Fitting a nanobody to a mixed aromatic and polar surface

A surface that mixes oily and polar side chains poses a double problem: a binder must cover the oily groups closely while supplying partners for any polar groups it cuts off from water. The site here, on a bacterial SpoVT-AbrB domain-containing protein, set aromatic rings and a leucine among serines, a glutamine and glutamates.

Target sequence: MTSLPSKYMEYFAGTGPKEGSLAVDPGWFQLWAPDEIVGLNESYKVSEYAVGFVGFGSSGGGEMLAFDQLARVFMLPFVGMSPQYARLVAESWDEFVAKIEK

Starting nanobody (VHH) sequence: EVQLVESGGGLVQAGDSLRLSCTASGRNFRAKPHAWFRQAPGKEREFVSVIQAAAGYTDYADSVRGRFSISADSAKNTVYLQMNSLKPEDTAVYYCAVSDNPFSIGGRRPEDYDHWGQGTQVTVSS

All structures and outcomes below were computed, and none was confirmed by experiment. Numbering runs sequentially along each chain and follows no antibody scheme. Each candidate was made from, and compared with, the best design so far, called the parent.

In the starting model, all three binding loops reached the target. From CDR1, Arg30 formed a salt bridge with target Glu36, while Ala31 lay against target Tyr44 and made a backbone hydrogen bond to it. From CDR2, Gln52 also hydrogen bonded to that tyrosine, Ala54 nestled against target Trp32 and Leu40, and Ala55 met target Phe78. From CDR3, Pro102, Phe103 and Ile105 between them covered target Tyr44, Tyr49 and Phe78.

The first candidate changed alanine 53 to leucine and alanine 55 to lysine. What this did to predicted binding was weaken it greatly. Binder Ala53 had only grazed target Gln30, and Ala55 had rested on target Phe78. The variant could not be placed reliably, but a charge beside that ring may have been costly.

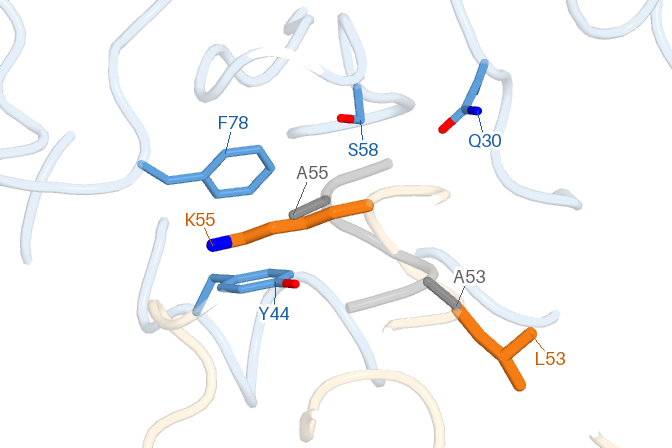
Alanine 53 to leucine and alanine 55 to lysine near target Gln30 and Phe78, with old side chains gray, new ones orange and target residues blue. Throughout, dashed lines are the polar contacts of just the one model drawn; the description keeps to bonds found in a majority of the models.

Swapping alanine 54 to phenylalanine and tyrosine 57 to glutamine was predicted to impair binding severely. Binder Ala54 had made backbone hydrogen bonds to target Trp32 and Ser58, whereas Tyr57 hardly reached target Gly60. No dependable pose emerged, perhaps because a ring could not fit where the backbone approached so closely.

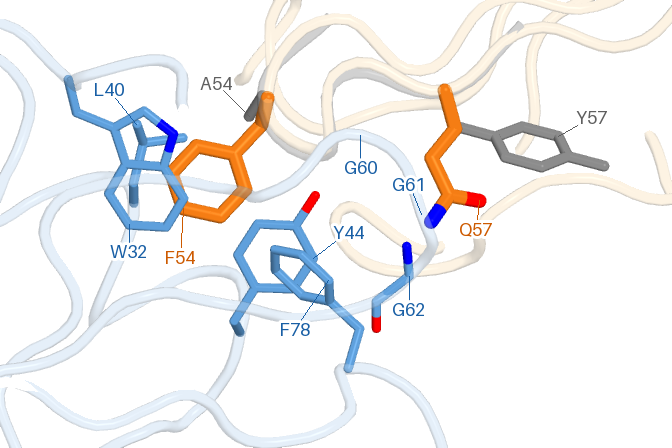
Alanine 54 to phenylalanine and tyrosine 57 to glutamine, overlaid on the parent's pose near target Trp32, Leu40 and Gly60.

Another candidate combined arginine 30 to tyrosine with alanine 54 to phenylalanine. The computed outcome for binding was a steep decline. Its geometry was uncertain, but a neutral tyrosine could not keep the salt bridge to target Glu36, and the phenylalanine again risked crowding target Trp32.

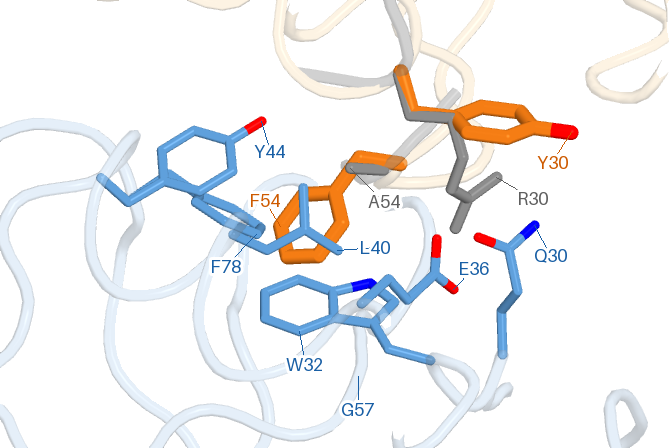
Arginine 30 to tyrosine and alanine 54 to phenylalanine, overlaid on the parent's pose near target Trp32, Glu36 and Leu40.

With alanine 31 to proline and proline 102 to threonine, the binder was expected to grip the target far worse. Both original residues had leaned on target Tyr44. The new contacts were unresolved, though adding a rigid proline to one loop and removing one from another could have reshaped both.

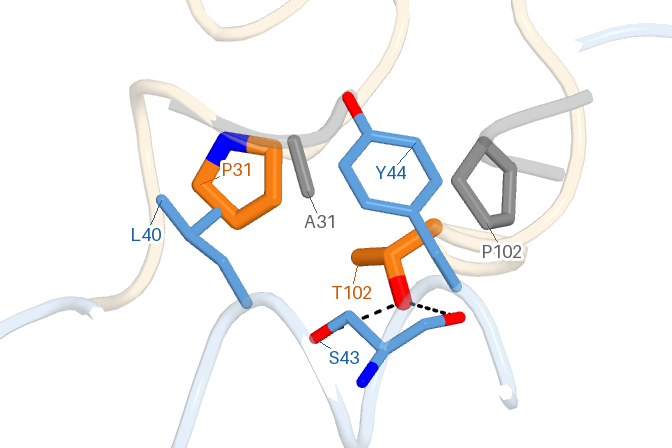
Alanine 31 to proline and proline 102 to threonine near target Ser43 and Tyr44.

What alanine 31 to tryptophan and alanine 53 to phenylalanine did to modelled binding was weaken it sharply. Methyl groups near target Tyr44 and Gln30 became large rings, and no convincing complex resulted. The tryptophan may have needed more room than the target helix allowed.

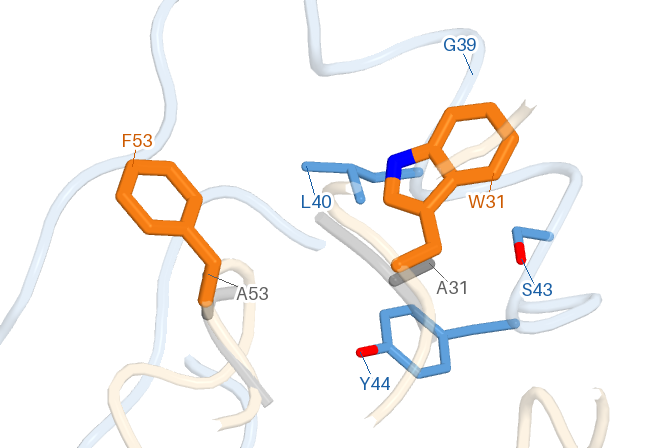
Alanine 31 to tryptophan and alanine 53 to phenylalanine near target Leu40, Ser43 and Tyr44.

Changing alanine 54 to aspartate and proline 102 to alanine probably impaired binding badly, by the prediction. No trustworthy pose was found. In the parent's arrangement, a carboxylate would have faced the oily target residues Trp32 and Leu40, and target Tyr44 would have lost its proline neighbour.

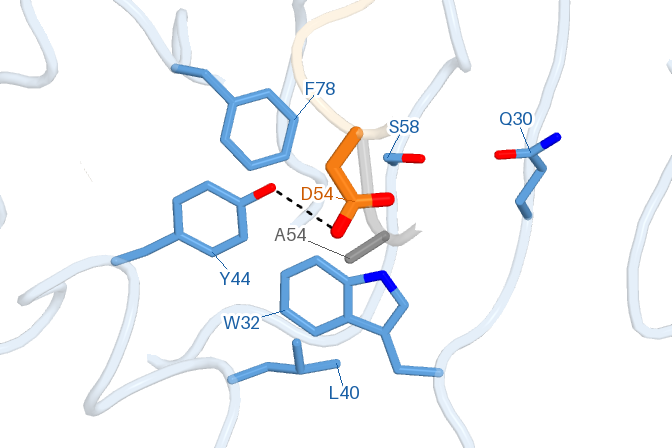
Alanine 54 to aspartate near target Trp32, Leu40 and Ser58.

The next swaps were arginine 30 to histidine and isoleucine 105 to threonine. The outcome for predicted binding was a large decline. The old side chains had paired with target Glu36 and covered target Phe78. Histidine is shorter and mostly neutral, and threonine less oily, so both contacts may have suffered, although the placement was unclear.

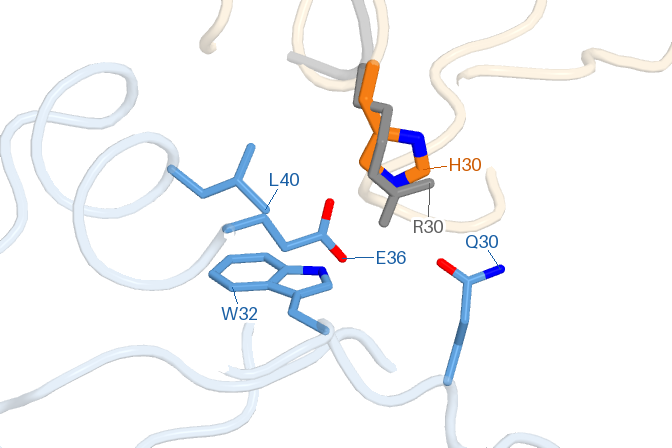
Arginine 30 to histidine, overlaid on the parent's pose near target Glu36 and Leu40.

With alanine 53 to histidine and isoleucine 105 to tyrosine, the binder's modelled grip was worse. The parent had brushed target Gln30 and pressed on target Phase78 at these positions. Neither new ring could be located reliably, so the contacts offered no explanation.

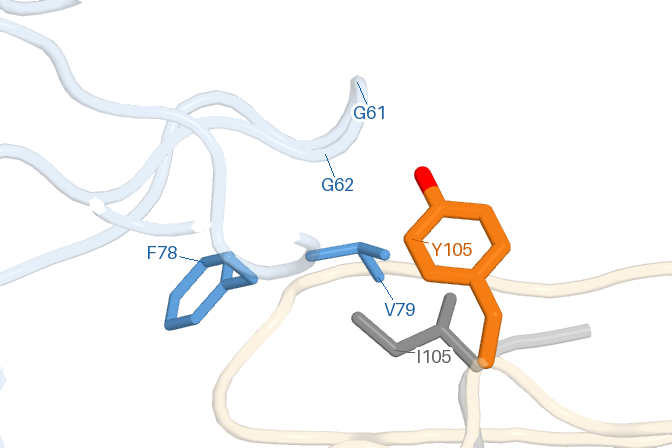
Isoleucine 105 to tyrosine near target Phe78 and Val79.

The effect of glycine 56 to lysine and tyrosine 57 to glutamine was to weaken predicted binding. Both binder residues had only skimmed the surface around target Gly60. With so little contact to lose and no settled new pose, the cause remained open.

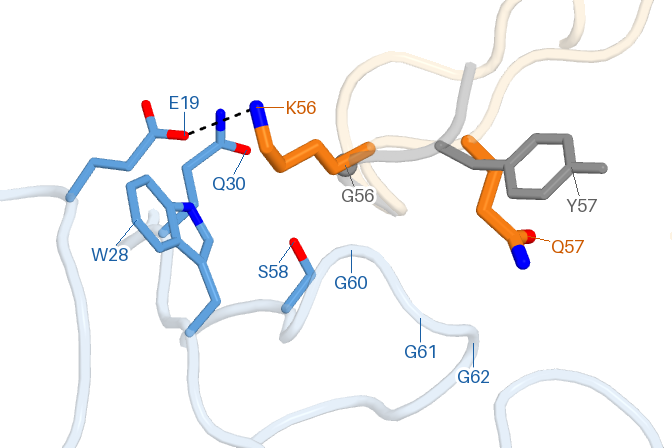
Glycine 56 to lysine and tyrosine 57 to glutamine near target Gln30, Ser58 and Gly60.

Together, asparagine 28 to glutamine, alanine 55 to glutamine and proline 102 to lysine were expected to impair binding. Binder Asn28 had scarcely met target Ser43, but the other two had given target Phe78 and Tyr44 nonpolar cover. Polar replacements may have served those rings less well, though their positions were uncertain.

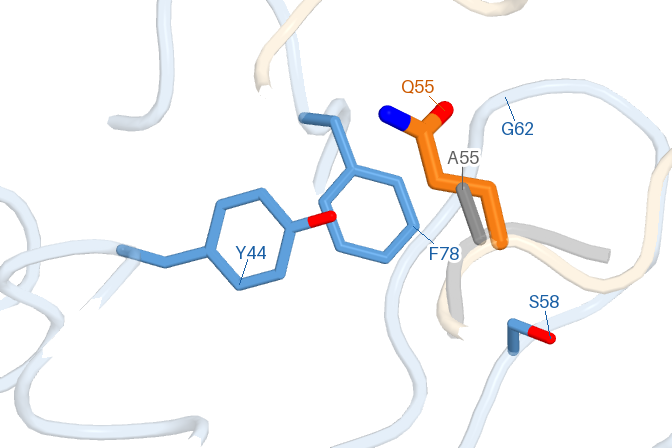
Alanine 55 to glutamine near target Tyr44, Ser58 and Phe78.

A further candidate carried asparagine 28 to leucine, alanine 53 to leucine and proline 102 to tyrosine. The result was a steep fall in computed binding. Of the original residues, only the proline had made firm contact, with target Tyr44. Its loss was a plausible cause, but there was no credible pose to inspect.

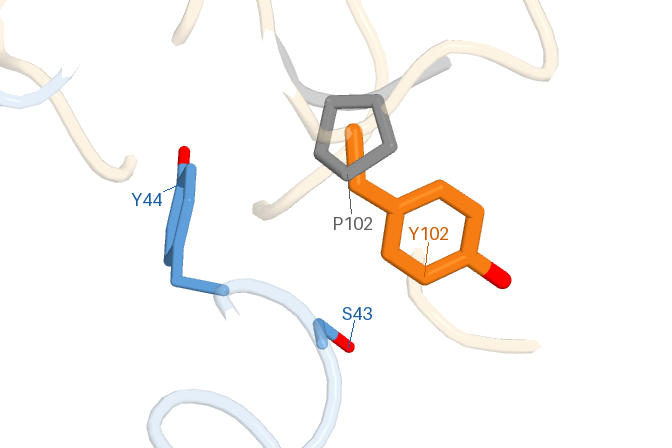
Proline 102 to tyrosine, overlaid on the parent's pose near target Ser43 and Tyr44.

With alanine 31 to glycine, lysine 32 to arginine and glutamine 52 to glutamate, the binder was predicted to grip the target better. Gly31 gave up alanine's hold on target Tyr44, while Glu52 kept the hydrogen bond to it. Binder Arg32 hydrogen bonded to target Ser43, where lysine had lacked a steady partner, and binder Arg30 gained a backbone hydrogen bond to the same serine. Binder Ile105 slipped off target Phe78. Glycine's flexibility may have let CDR1 settle against the helix, but no swap was tested alone. This candidate became the parent.

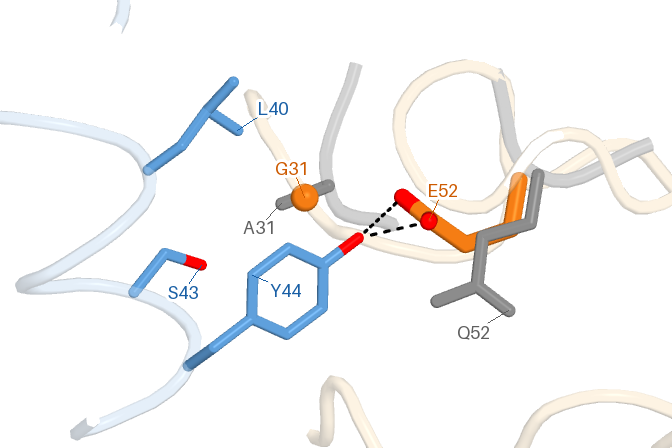
Alanine 31 to glycine and glutamine 52 to glutamate near target Leu40, Ser43 and Tyr44.

What glycine 31 to alanine, arginine 32 to lysine and alanine 55 to glutamine did to modelled binding was weaken it. Ala31 again lay on target Tyr44, and Gln55 stayed on target Phe78 while adding a backbone hydrogen bond to target Ser58. However, binder residues 30 and 32 both lost their bonds to target Ser43, and a new one from binder Asn28 apparently did not compensate.

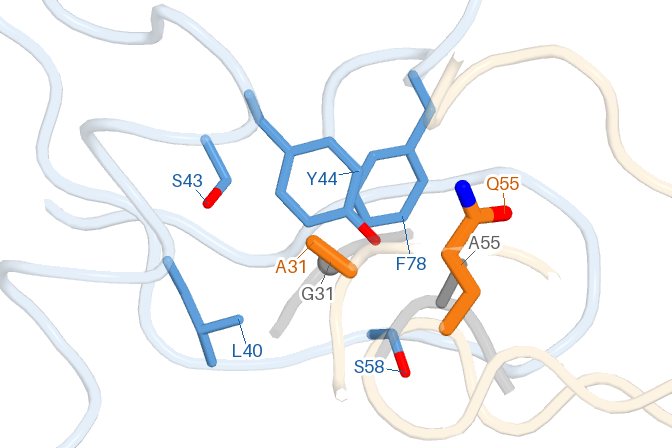
Alanine 55 to glutamine and glycine 31 to alanine near target Ser43, Tyr44 and Phe78.

Swapping alanine 55 to methionine and arginine 108 to tyrosine probably improved binding, according to the prediction. Where alanine had reached only target Phe78, the flexible, nonpolar methionine touched target Tyr44 as well. Binder residue 108 made no lasting contact in either form, so methionine was the likelier contributor, though an indirect effect could not be excluded. Both swaps passed into the new parent.

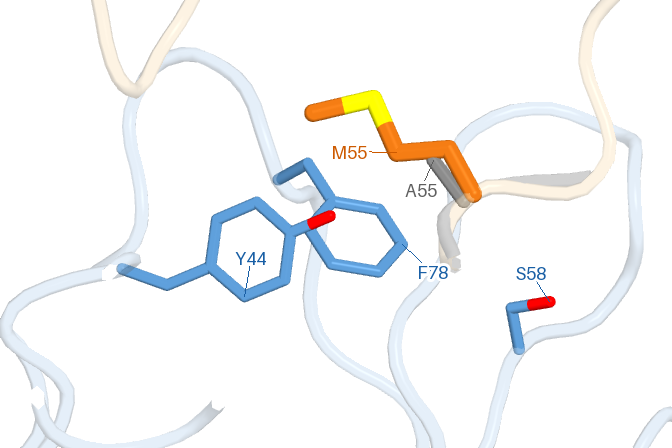
Alanine 55 to methionine near target Tyr44, Ser58 and Phe78.

That parent received alanine 54 to methionine, methionine 55 to glutamine and proline 102 to threonine. The outcome for expected binding was a large decline. Binder Ala54 had fitted among target Trp32, Leu40 and Tyr44, Met55 had spanned two target rings, and Pro102 by now made only glancing contact. The variant found no secure placement, possibly through crowding at 54 and added polarity at 55.

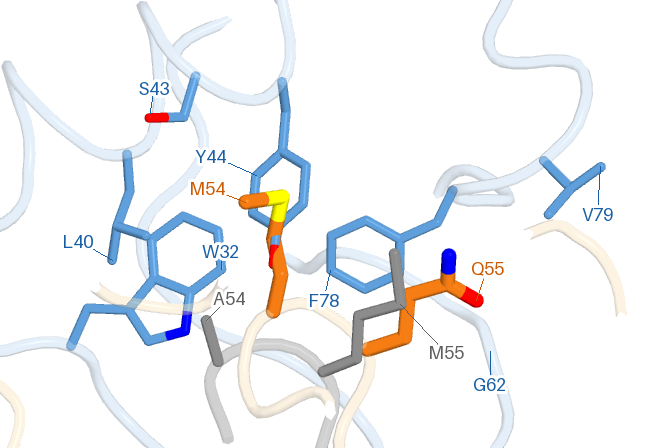
Alanine 54 to methionine and methionine 55 to glutamine, overlaid on the parent's pose near target Trp32, Tyr44 and Phe78.

With alanine 53 to tyrosine and glycine 56 to leucine, the binder gripped the target better in the model. Both positions had previously made only faint contact. Tyr53 now lay against target Glu36 and hydrogen bonded to it, while Leu56 covered target Gln30 and Gly60. Ser74, in the binder's framework, also bonded to that glutamate. These gains seemed to outweigh the loss of binder Arg30's salt bridge and of Ala54's backbone bond to target Ser58. Tyrosine's hydroxyl may have offered a reach that leucine, phenylalanine and histidine had lacked at 53, though the accompanying swaps differed. The pair was carried forward.

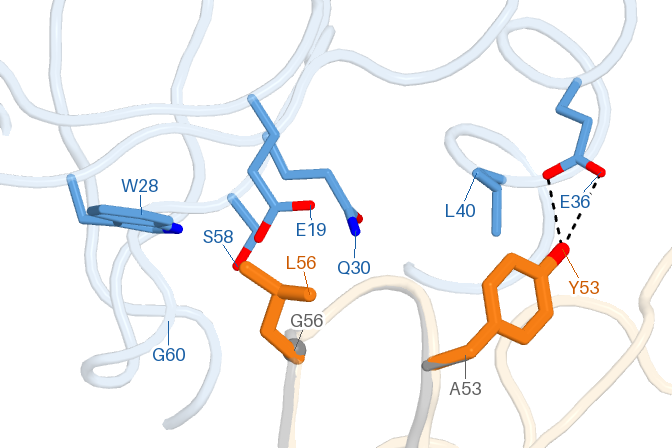
Alanine 53 to tyrosine and glycine 56 to leucine near target Gln30, Glu36 and Gly60.

The effect of returning glutamate 52 to glutamine and leucine 56 to glycine was to weaken predicted binding greatly. Glycine removed the side chain covering target Gln30 and Gly60, and glutamine may have accepted target Tyr44's hydrogen bond less strongly than a carboxylate. Keeping binder Tyr53 was not enough to preserve a well-defined pose.

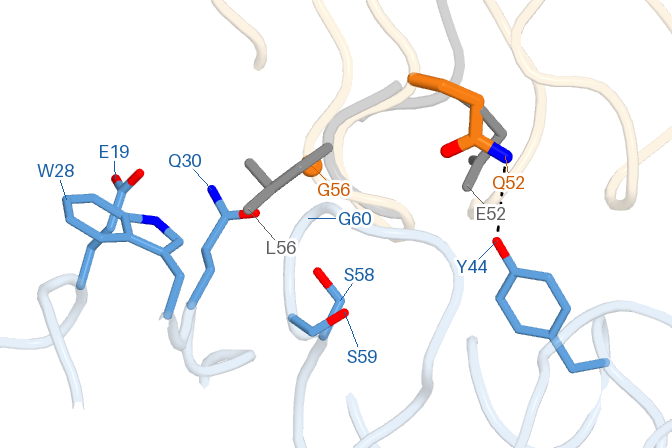
Leucine 56 to glycine and glutamate 52 to glutamine near target Gln30, Tyr44 and Gly60.

Changing glycine 31 to alanine, tyrosine 53 to alanine and methionine 55 to proline was computed to impair binding severely. Binder Gly31 had touched the target only lightly, but Tyr53 had held target Glu36, and Met55 had combined its ring contacts with a backbone hydrogen bond to target Ser58. The new arrangement was uncertain, but alanine lacks tyrosine's reach and proline has no backbone hydrogen to donate.

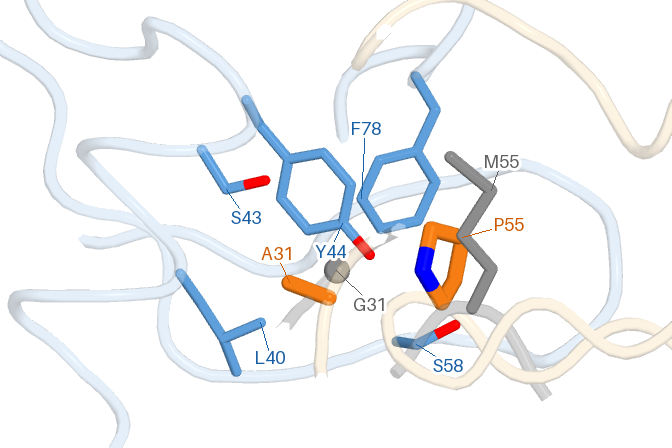
Methionine 55 to proline and glycine 31 to alanine, overlaid on the parent's pose near target Tyr44, Ser58 and Phe78.

Another candidate paired tyrosine 53 to histidine with alanine 54 to isoleucine. The outcome for modelled binding was a sharp decline. His53 lost the hold on target Glu36 and merely brushed target Gln30. Ile54 kept alanine's nonpolar neighbours, but its backbone bond went to target Ser58 instead of Trp32, and binder Met55 lost its own bond to that serine. Binder Arg30 left target Gly39 and Leu40 and regained its salt bridge, while Leu56 gained contact with target Ser58. This rearrangement apparently could not repay the losses.

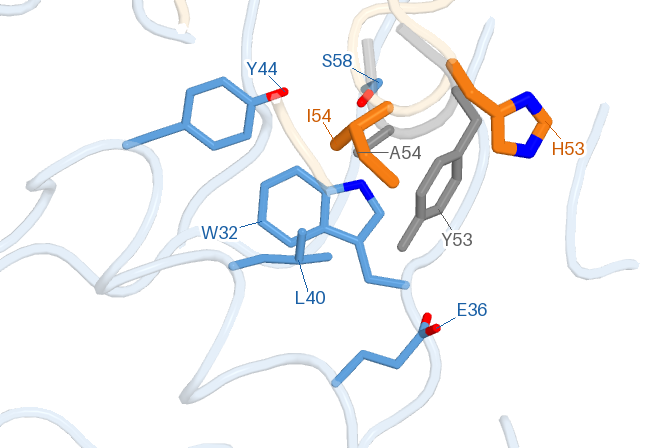
Alanine 54 to isoleucine and tyrosine 53 to histidine near target Trp32, Glu36 and Ser58.

The best design was therefore the parent carrying Gly31, Arg32, Glu52, Tyr53, Met55, Leu56 and Tyr108. Its predicted binding was far better than the starting nanobody's, although confidence in its modelled interface was only moderate.

Final sequence: EVQLVESGGGLVQAGDSLRLSCTASGRNFRGRPHAWFRQAPGKEREFVSVIEYAMLYTDYADSVRGRFSISADSAKNTVYLQMNSLKPEDTAVYYCAVSDNPFSIGGYRPEDYDHWGQGTQVTVSS

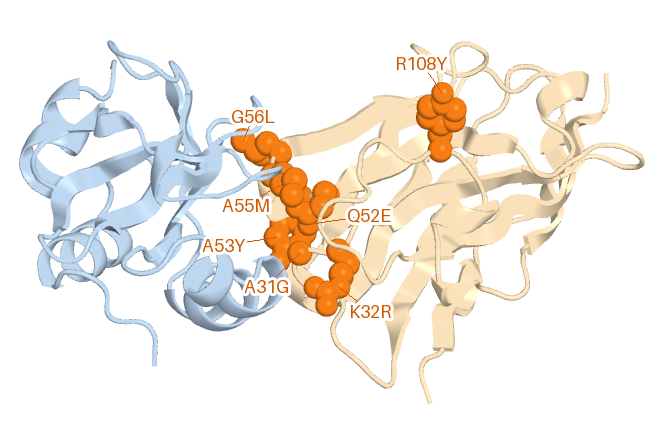
The whole final complex, with the target pale blue, the binder pale orange and side chains that differ from the start as orange spheres.

The predictions favored an interface carried mainly by the binder's CDR2. They preferred a hydrogen bond acceptor at 52 for target Tyr44, a long aromatic donor at 53 for target Glu36, and a small alanine at 54 against target Trp32 and Leu40. Beside these, they favored a flexible nonpolar chain at 55 across target Tyr44 and Phe78, and a leucine at 56 over target Gln30 and Gly60. In CDR1, arginines flanking Gly31 bonded to target Ser43, while CDR3's Pro102 and Phe103 covered the target's aromatic rings.

The predictions disfavored candidates with bulk or charge at binder position 54, a polar residue or proline at 55, or a replacement for Pro102. Because swaps always came in groups, each preference remained an inference. Taken together, they pointed to a binder that stayed small where it already fitted closely, reached further where contact was faint, and supplied hydrogen bond partners along the target's helix.